Researcher: The surface this minibinder covers is mostly helical, with a stretch of strand alongside, and belongs to a Flavobacterium RelE/ParE family toxin from a type II toxin-antitoxin system.

The target is: MKKKGYTLEIKEEARLDIFESYYYYSELNKDLGIRFLKYIESTITDITVNPEHYQIKRSPYREAIVSKFPFVVVYQFTGNAIIVFSVFNTWRNPSKKPL

The starting binder is: QQENGGETEEERRRRRRLHREADRLSRRVVRLLDQRGASSSPSEKLFLLDEAWDAQLRKFRLRAEAASL

This is the structural model for those sequences.
């Protein structure tokens, strides 16, 4: 019997965060936009493999650091569900973080 | 795809297939977002955004399935 996966929900705000950041980086350099999407995907995949790996930074929310880009994925893991709430640029004012 | 100590050959083939399909969806996501960025029609931009997210979500699910094998 194979290992069960968790359910994954990505909130609309996080969806927009990802795509707006893609556009930002793509305007600077197309490969940079593509690479941004790749590292976001890698981070979310790592969360789905081991959702308790990343620290709880502001209970109950965890933050996964995105490699090579100044972003964190803000998510919650409860029961069998992973819920991604935002993809936040860490160079912005922390008081503007949507949680 | 990486090696493993307990994975069957069938599982390796399936994992590779899932990643190849996800790679195709990655290219589709980029194409849809680029089309959206080039469009001046608000209704077309909304449609392309929804299509790009649908493709992205399917891609996340394929990657997660591959990781769970």
């Amino acid at each position: 019997m194979k290992k069960k996966g968790y359910t994954l929900e990505i909130k609309e705000e996080a969806r927009l965060d990802i795509f707006e950041s893609y556009y930002y980086y793509s305007e600077l350099n197309k490969d940079l936009g593509i690479r941004f999407l790749k590292y976001i995907e890698s981070t979310i995949t790592d969360i789905t493999v081991n959702p308790e790996h990343y620290q709880i930074k502001r209970s109950p929310y965890r933050e996964a650091i995105v490699s090579k880009f100044p972003f964190v994925v803000v998510y919650q893991f409860t029961g069998n569900a992973i819920i991604v709430f935002s993809v936040f640029n860490t160079w912005r004012n922390p008081s503007k973080k949507p949680l | 795809q990486q090696e493993n100590g307990g994975e069957t050959e069938e599982e390796r083939r399936r994992r590779r297939r899932l990643h190849r399909e996800a790679d195709r969806l990655s290219r589709r996501v980029v194409r849809l977002l680029d089309q959206r960025g080039a469009s001046s029609s608000p209704s077309e931009k909304l449609f392309l955004l929804d299509e790009a997210w649908d493709a992205q979500l399917r891609k996340f699910r394929l990657r997660a399935e591959a990781a769970s094998l």

How do they meet?

Modeller: Every structure and binding outcome here is computed from modelled complexes, not measured. The binder's first helix sets L33 against target F19, Y22 and Y23. Its second brings L49, A52 and W53 to target F19, and K59, F60 and R63 to target E41.

Researcher: Can you tell me whether the binder edit L33Q improves affinity?

Modeller: No, predicted affinity drops sharply. Leucine rests against the target's aromatic F19, Y22 and Y23, with a backbone hydrogen bond to Y23. With glutamine, the binder has no reliable placement, probably because a polar amide suits those rings poorly.

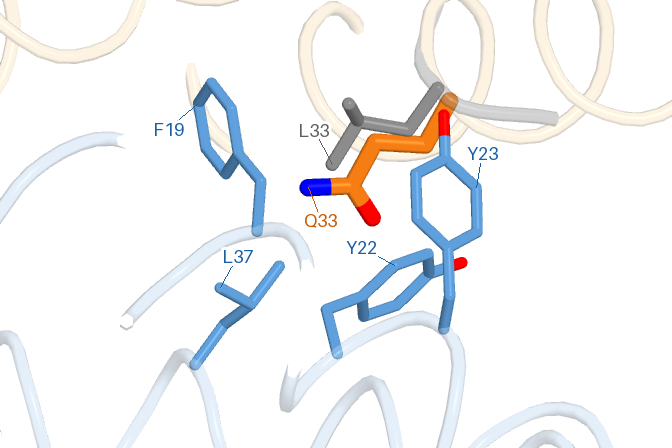
L33Q, with the old side chain in gray, the new in orange, and target F19, Y22, Y23 and L37 in blue. Only one of the repeated predictions is pictured each time, with dashes for its possible hydrogen bonds; only those that persist from model to model count as bonds in the text.

Researcher: Does Q56V, on the second helix, disrupt association with the target?

Modeller: Yes, modelled association weakens. Valine presses against target F19, which glutamine only grazes, but binder R63 stops packing against target E41. That loss may outweigh the gain.

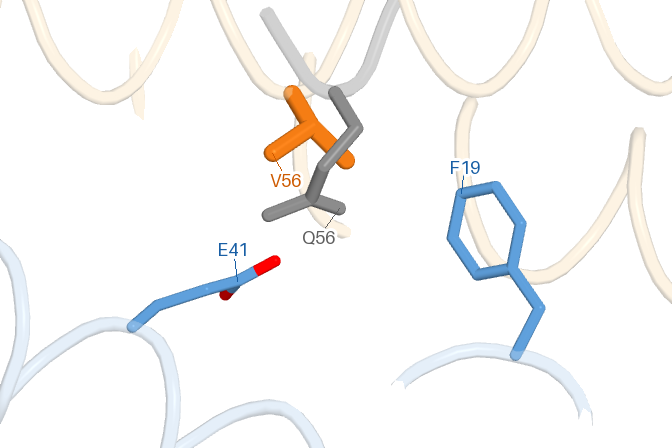
Q56V beside target F19 and E41.

Researcher: Does S26I, on the first helix, leave binding unchanged?

Modeller: No, predicted binding falls steeply. Serine just brushes target E41, whereas isoleucine leans on target K38. These contacts don't explain so large a drop.

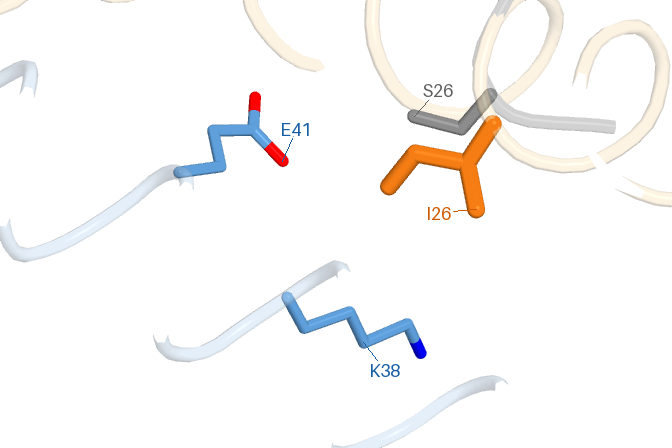
S26I with target K38 and E41.

Researcher: Does R63K improve affinity?

Modeller: Yes, computed affinity improves, making this the best design so far. Arginine's packing and salt bridge with target E41 give way to lysine lying against target T45, while binder V30 loses touch with target I34. The slimmer side chain may fit more easily, though the contacts leave the reason unclear.

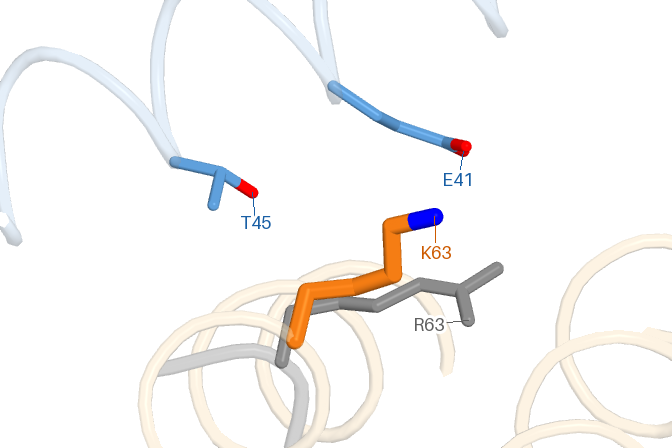
R63K near target E41 and T45.

Researcher: With K63 carried forward, does S68G disrupt association?

Modeller: Yes, association is predicted to suffer. Neither residue keeps a contact with the target, and binder R36 even gains a hydrogen bond to target Y23, so the contacts don't account for it.

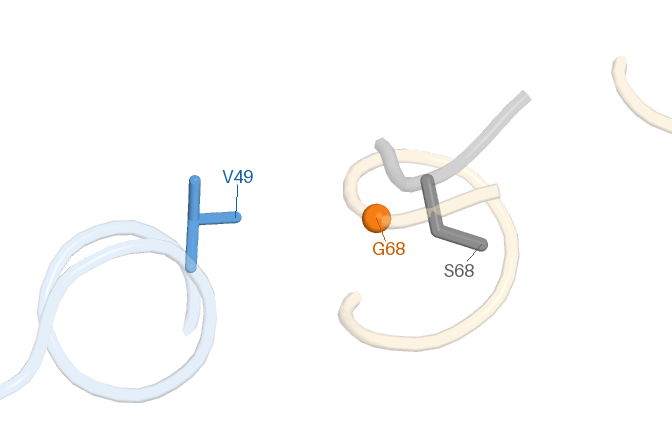
S68G shown with target V49.

Researcher: Is binding the same after Q1N?

Modeller: Yes, essentially the same in the prediction. Neither amide engages the target from this loop at the binder's start, and Q1 stays.

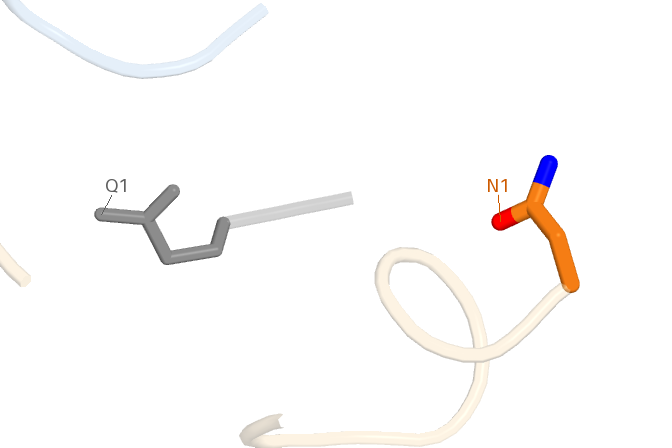
Q1N, with no target residue near enough to draw.

Researcher: Would L33I raise affinity?

Modeller: No, expected affinity is far lower. Leucine's fit against target F19, Y22 and Y23 gives way to an uncertain complex. Isoleucine is similarly hydrophobic but branches nearer the backbone, which suggests that shape matters as well as greasiness.

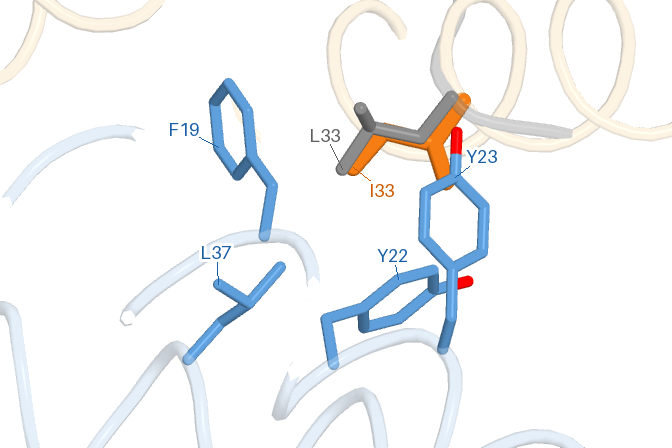
L33I among target F19, Y22, Y23 and L37.

Researcher: Does L33Y interfere with association?

Modeller: Yes, modelled association is badly disrupted, and no convincing arrangement replaces leucine's packing. Tyrosine may be too bulky for the space among the target's rings. Polar, beta-branched and aromatic replacements all fall well short, so L33 stays.

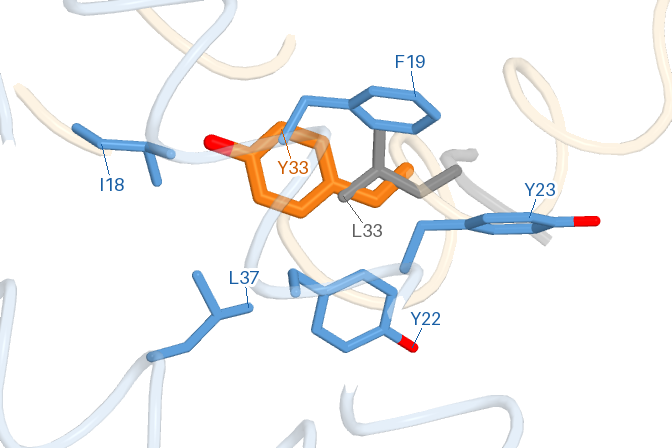
L33Y with target I18, F19, Y22, Y23 and L37.

Researcher: Does Q56E leave binding as it is?

Modeller: No, predicted binding goes down a long way. In the best design so far, Q56 lies against target E41 and hydrogen bonds to it. Glutamate stays in contact but puts negative charge beside negative charge. Repulsion is the likely cause, and binder V30 regaining target I34 doesn't compensate.

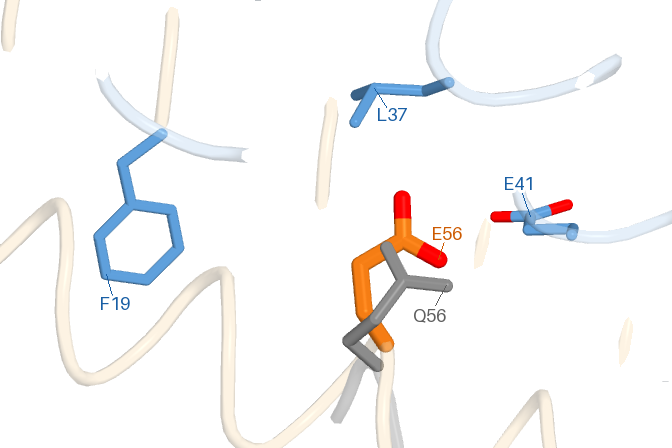
Q56E beside target F19, L37 and E41.

Researcher: Can you say whether S26E improves affinity?

Modeller: Computed affinity drops heavily, and the binder finds no dependable position. Serine sits at the fringe of target E41, so an acid here may also be repelled.

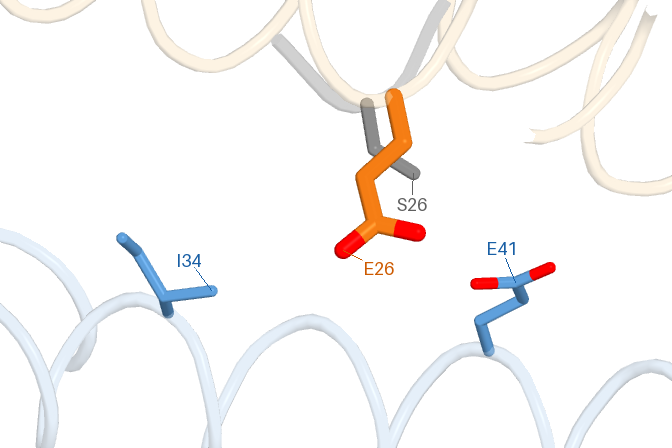
S26E near target I34 and E41.

Researcher: Is association disrupted by F60M?

Modeller: Yes, severely, according to the prediction. Phenylalanine spans L8 and I10 on the target's strand and E41 and I44 on its helix. Methionine leaves the docking uncertain, perhaps because a flexible chain cannot fill that space as a broad, rigid ring does.

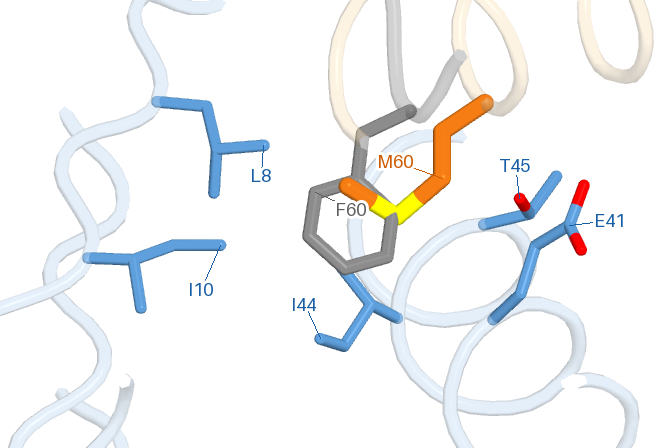
F60M with target L8, I10, E41, I44 and T45.

Researcher: Does binding hold steady with A52N?

Modeller: No, modelled binding is much weaker. Alanine's methyl group sits against target F19, whereas asparagine yields no trustworthy complex. It is plausibly too large or too polar for such a close hydrophobic contact.

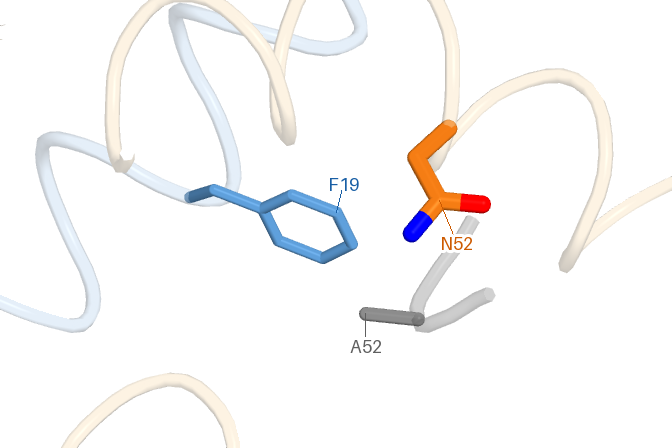
A52N next to target F19.

Researcher: Does F60Y increase affinity?

Modeller: Yes, predicted affinity rises, and Y60 joins K63 in the best design so far. The ring still meets target I10, E41 and I44, though not L8 in this model. Elsewhere, binder R36 gains a hydrogen bond to target Y23, binder R61 to the backbone of target L8, and binder K63 forms a salt bridge with target E41. Tyrosine may preserve the aromatic fit while letting these polar contacts settle.

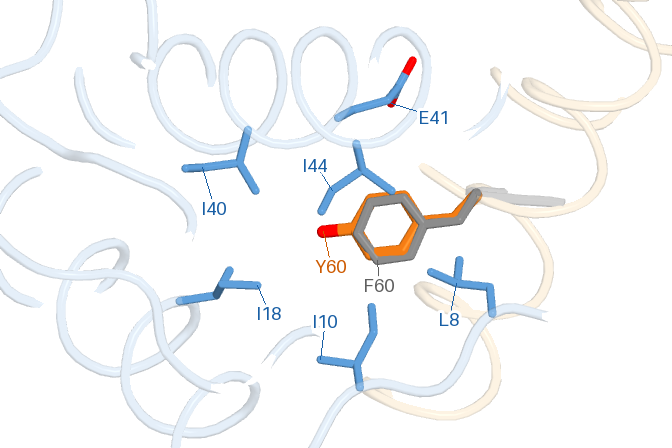
F60Y among target L8, I10, I18, I40, E41 and I44.

Researcher: Does S26F disrupt that design's association?

Modeller: No, computed association is promoted, and F26 is carried forward. Where serine hardly reaches target E41, phenylalanine lies across target I34, L37 and K38, although binder R36 loses its hydrogen bond to target Y23. Since isoleucine fares poorly here in an earlier design, the ring's reach and flat face probably count for more than hydrophobicity alone.

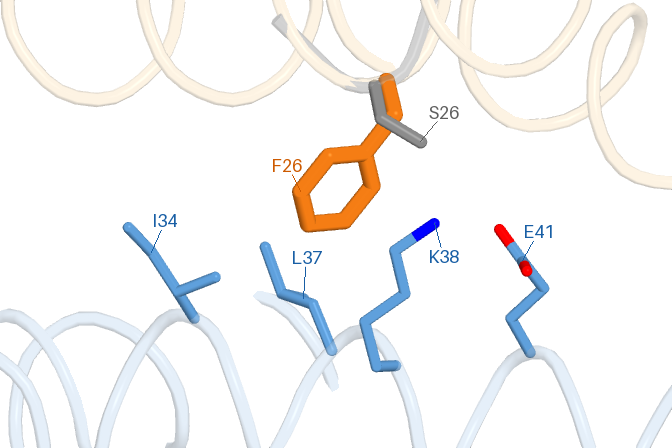
S26F with target I34, L37, K38 and E41.

Researcher: On this background, does S68G leave binding unchanged?

Modeller: Yes, predicted binding is about level, and S68 stays. Again neither residue holds onto the target from this end of the second helix. The earlier penalty may depend on the surrounding design or reflect uncertainty in the predictions.

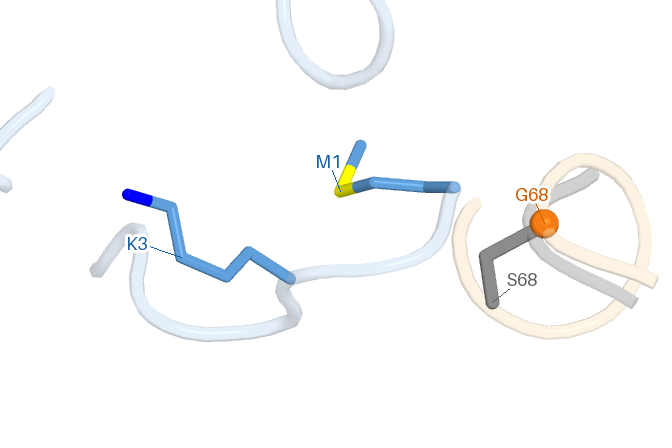
S68G shown with target M1 and K3.

Researcher: Is affinity improved by Y60D?

Modeller: No, expected affinity plunges. In the best design so far, tyrosine nestles against target L8, I10, E41 and I44, while aspartate gives no credible placement. It removes the ring and would bring negative charge near target E41, and both probably hurt.

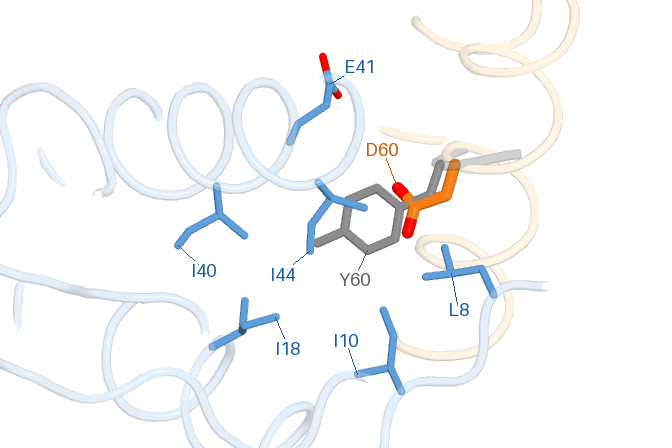
Y60D among target L8, I10, I18, I40, E41 and I44.

Researcher: Does E11Q disturb association?

Modeller: No, modelled association is largely unaffected, so E11 stays. This first-helix position makes no lasting target contact with either side chain, which may be why its charge matters little.

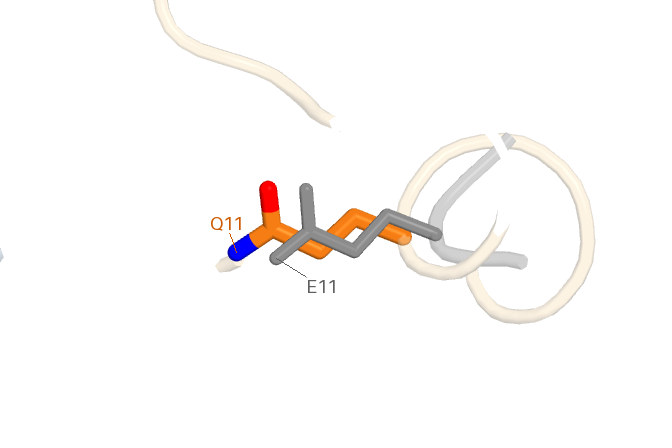
E11Q, with no target residue close enough to show.

Researcher: Which design is best overall?

Modeller: The one combining R63K, F60Y and S26F. It is predicted to bind far better than the start, with a confidently modelled interface.

Its sequence is: QQENGGETEEERRRRRRLHREADRLFRRVVRLLDQRGASSSPSEKLFLLDEAWDAQLRKYRLKAEAASL

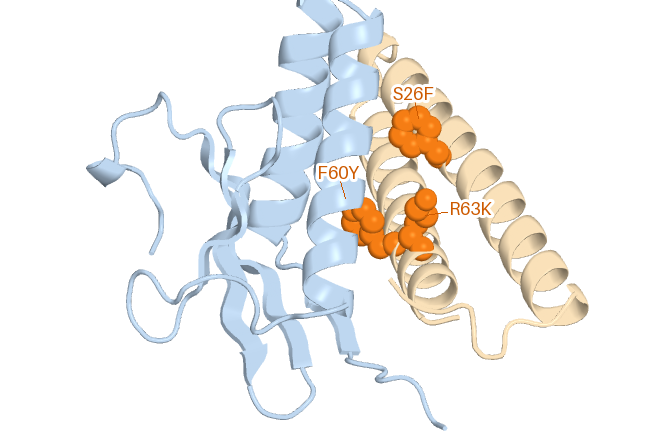
The whole final complex, with the target pale blue, the binder pale orange and the side chains changed by S26F, F60Y and R63K as orange spheres.

Researcher: So what does this target want from a binder?

Modeller: The predictions favor closely fitted hydrophobic contacts. Target F19, Y22 and Y23 prefer leucine at binder position 33, and F19 prefers alanine to asparagine at 52. Rings do best at binder 60, where tyrosine covers target L8, I10, E41 and I44, and at 26, where phenylalanine covers target I34, L37 and K38. Binder L49 and W53 also rest on target F19, though no edit tests them.

Around target E41, the favored design has salt bridges from binder K59 and K63, and a neutral glutamine at 56. Binder D34 pairs with target K30 and hydrogen bonds to Y22, and binder R61 reaches the backbone of target L8, though these positions are also untested.

On the binder, the predictions argue against acids at 26, 56 or 60, all near target E41, against the beta-branched replacements tried at 26, 33 and 56, and against giving up the leucine at 33 or the ring at 60.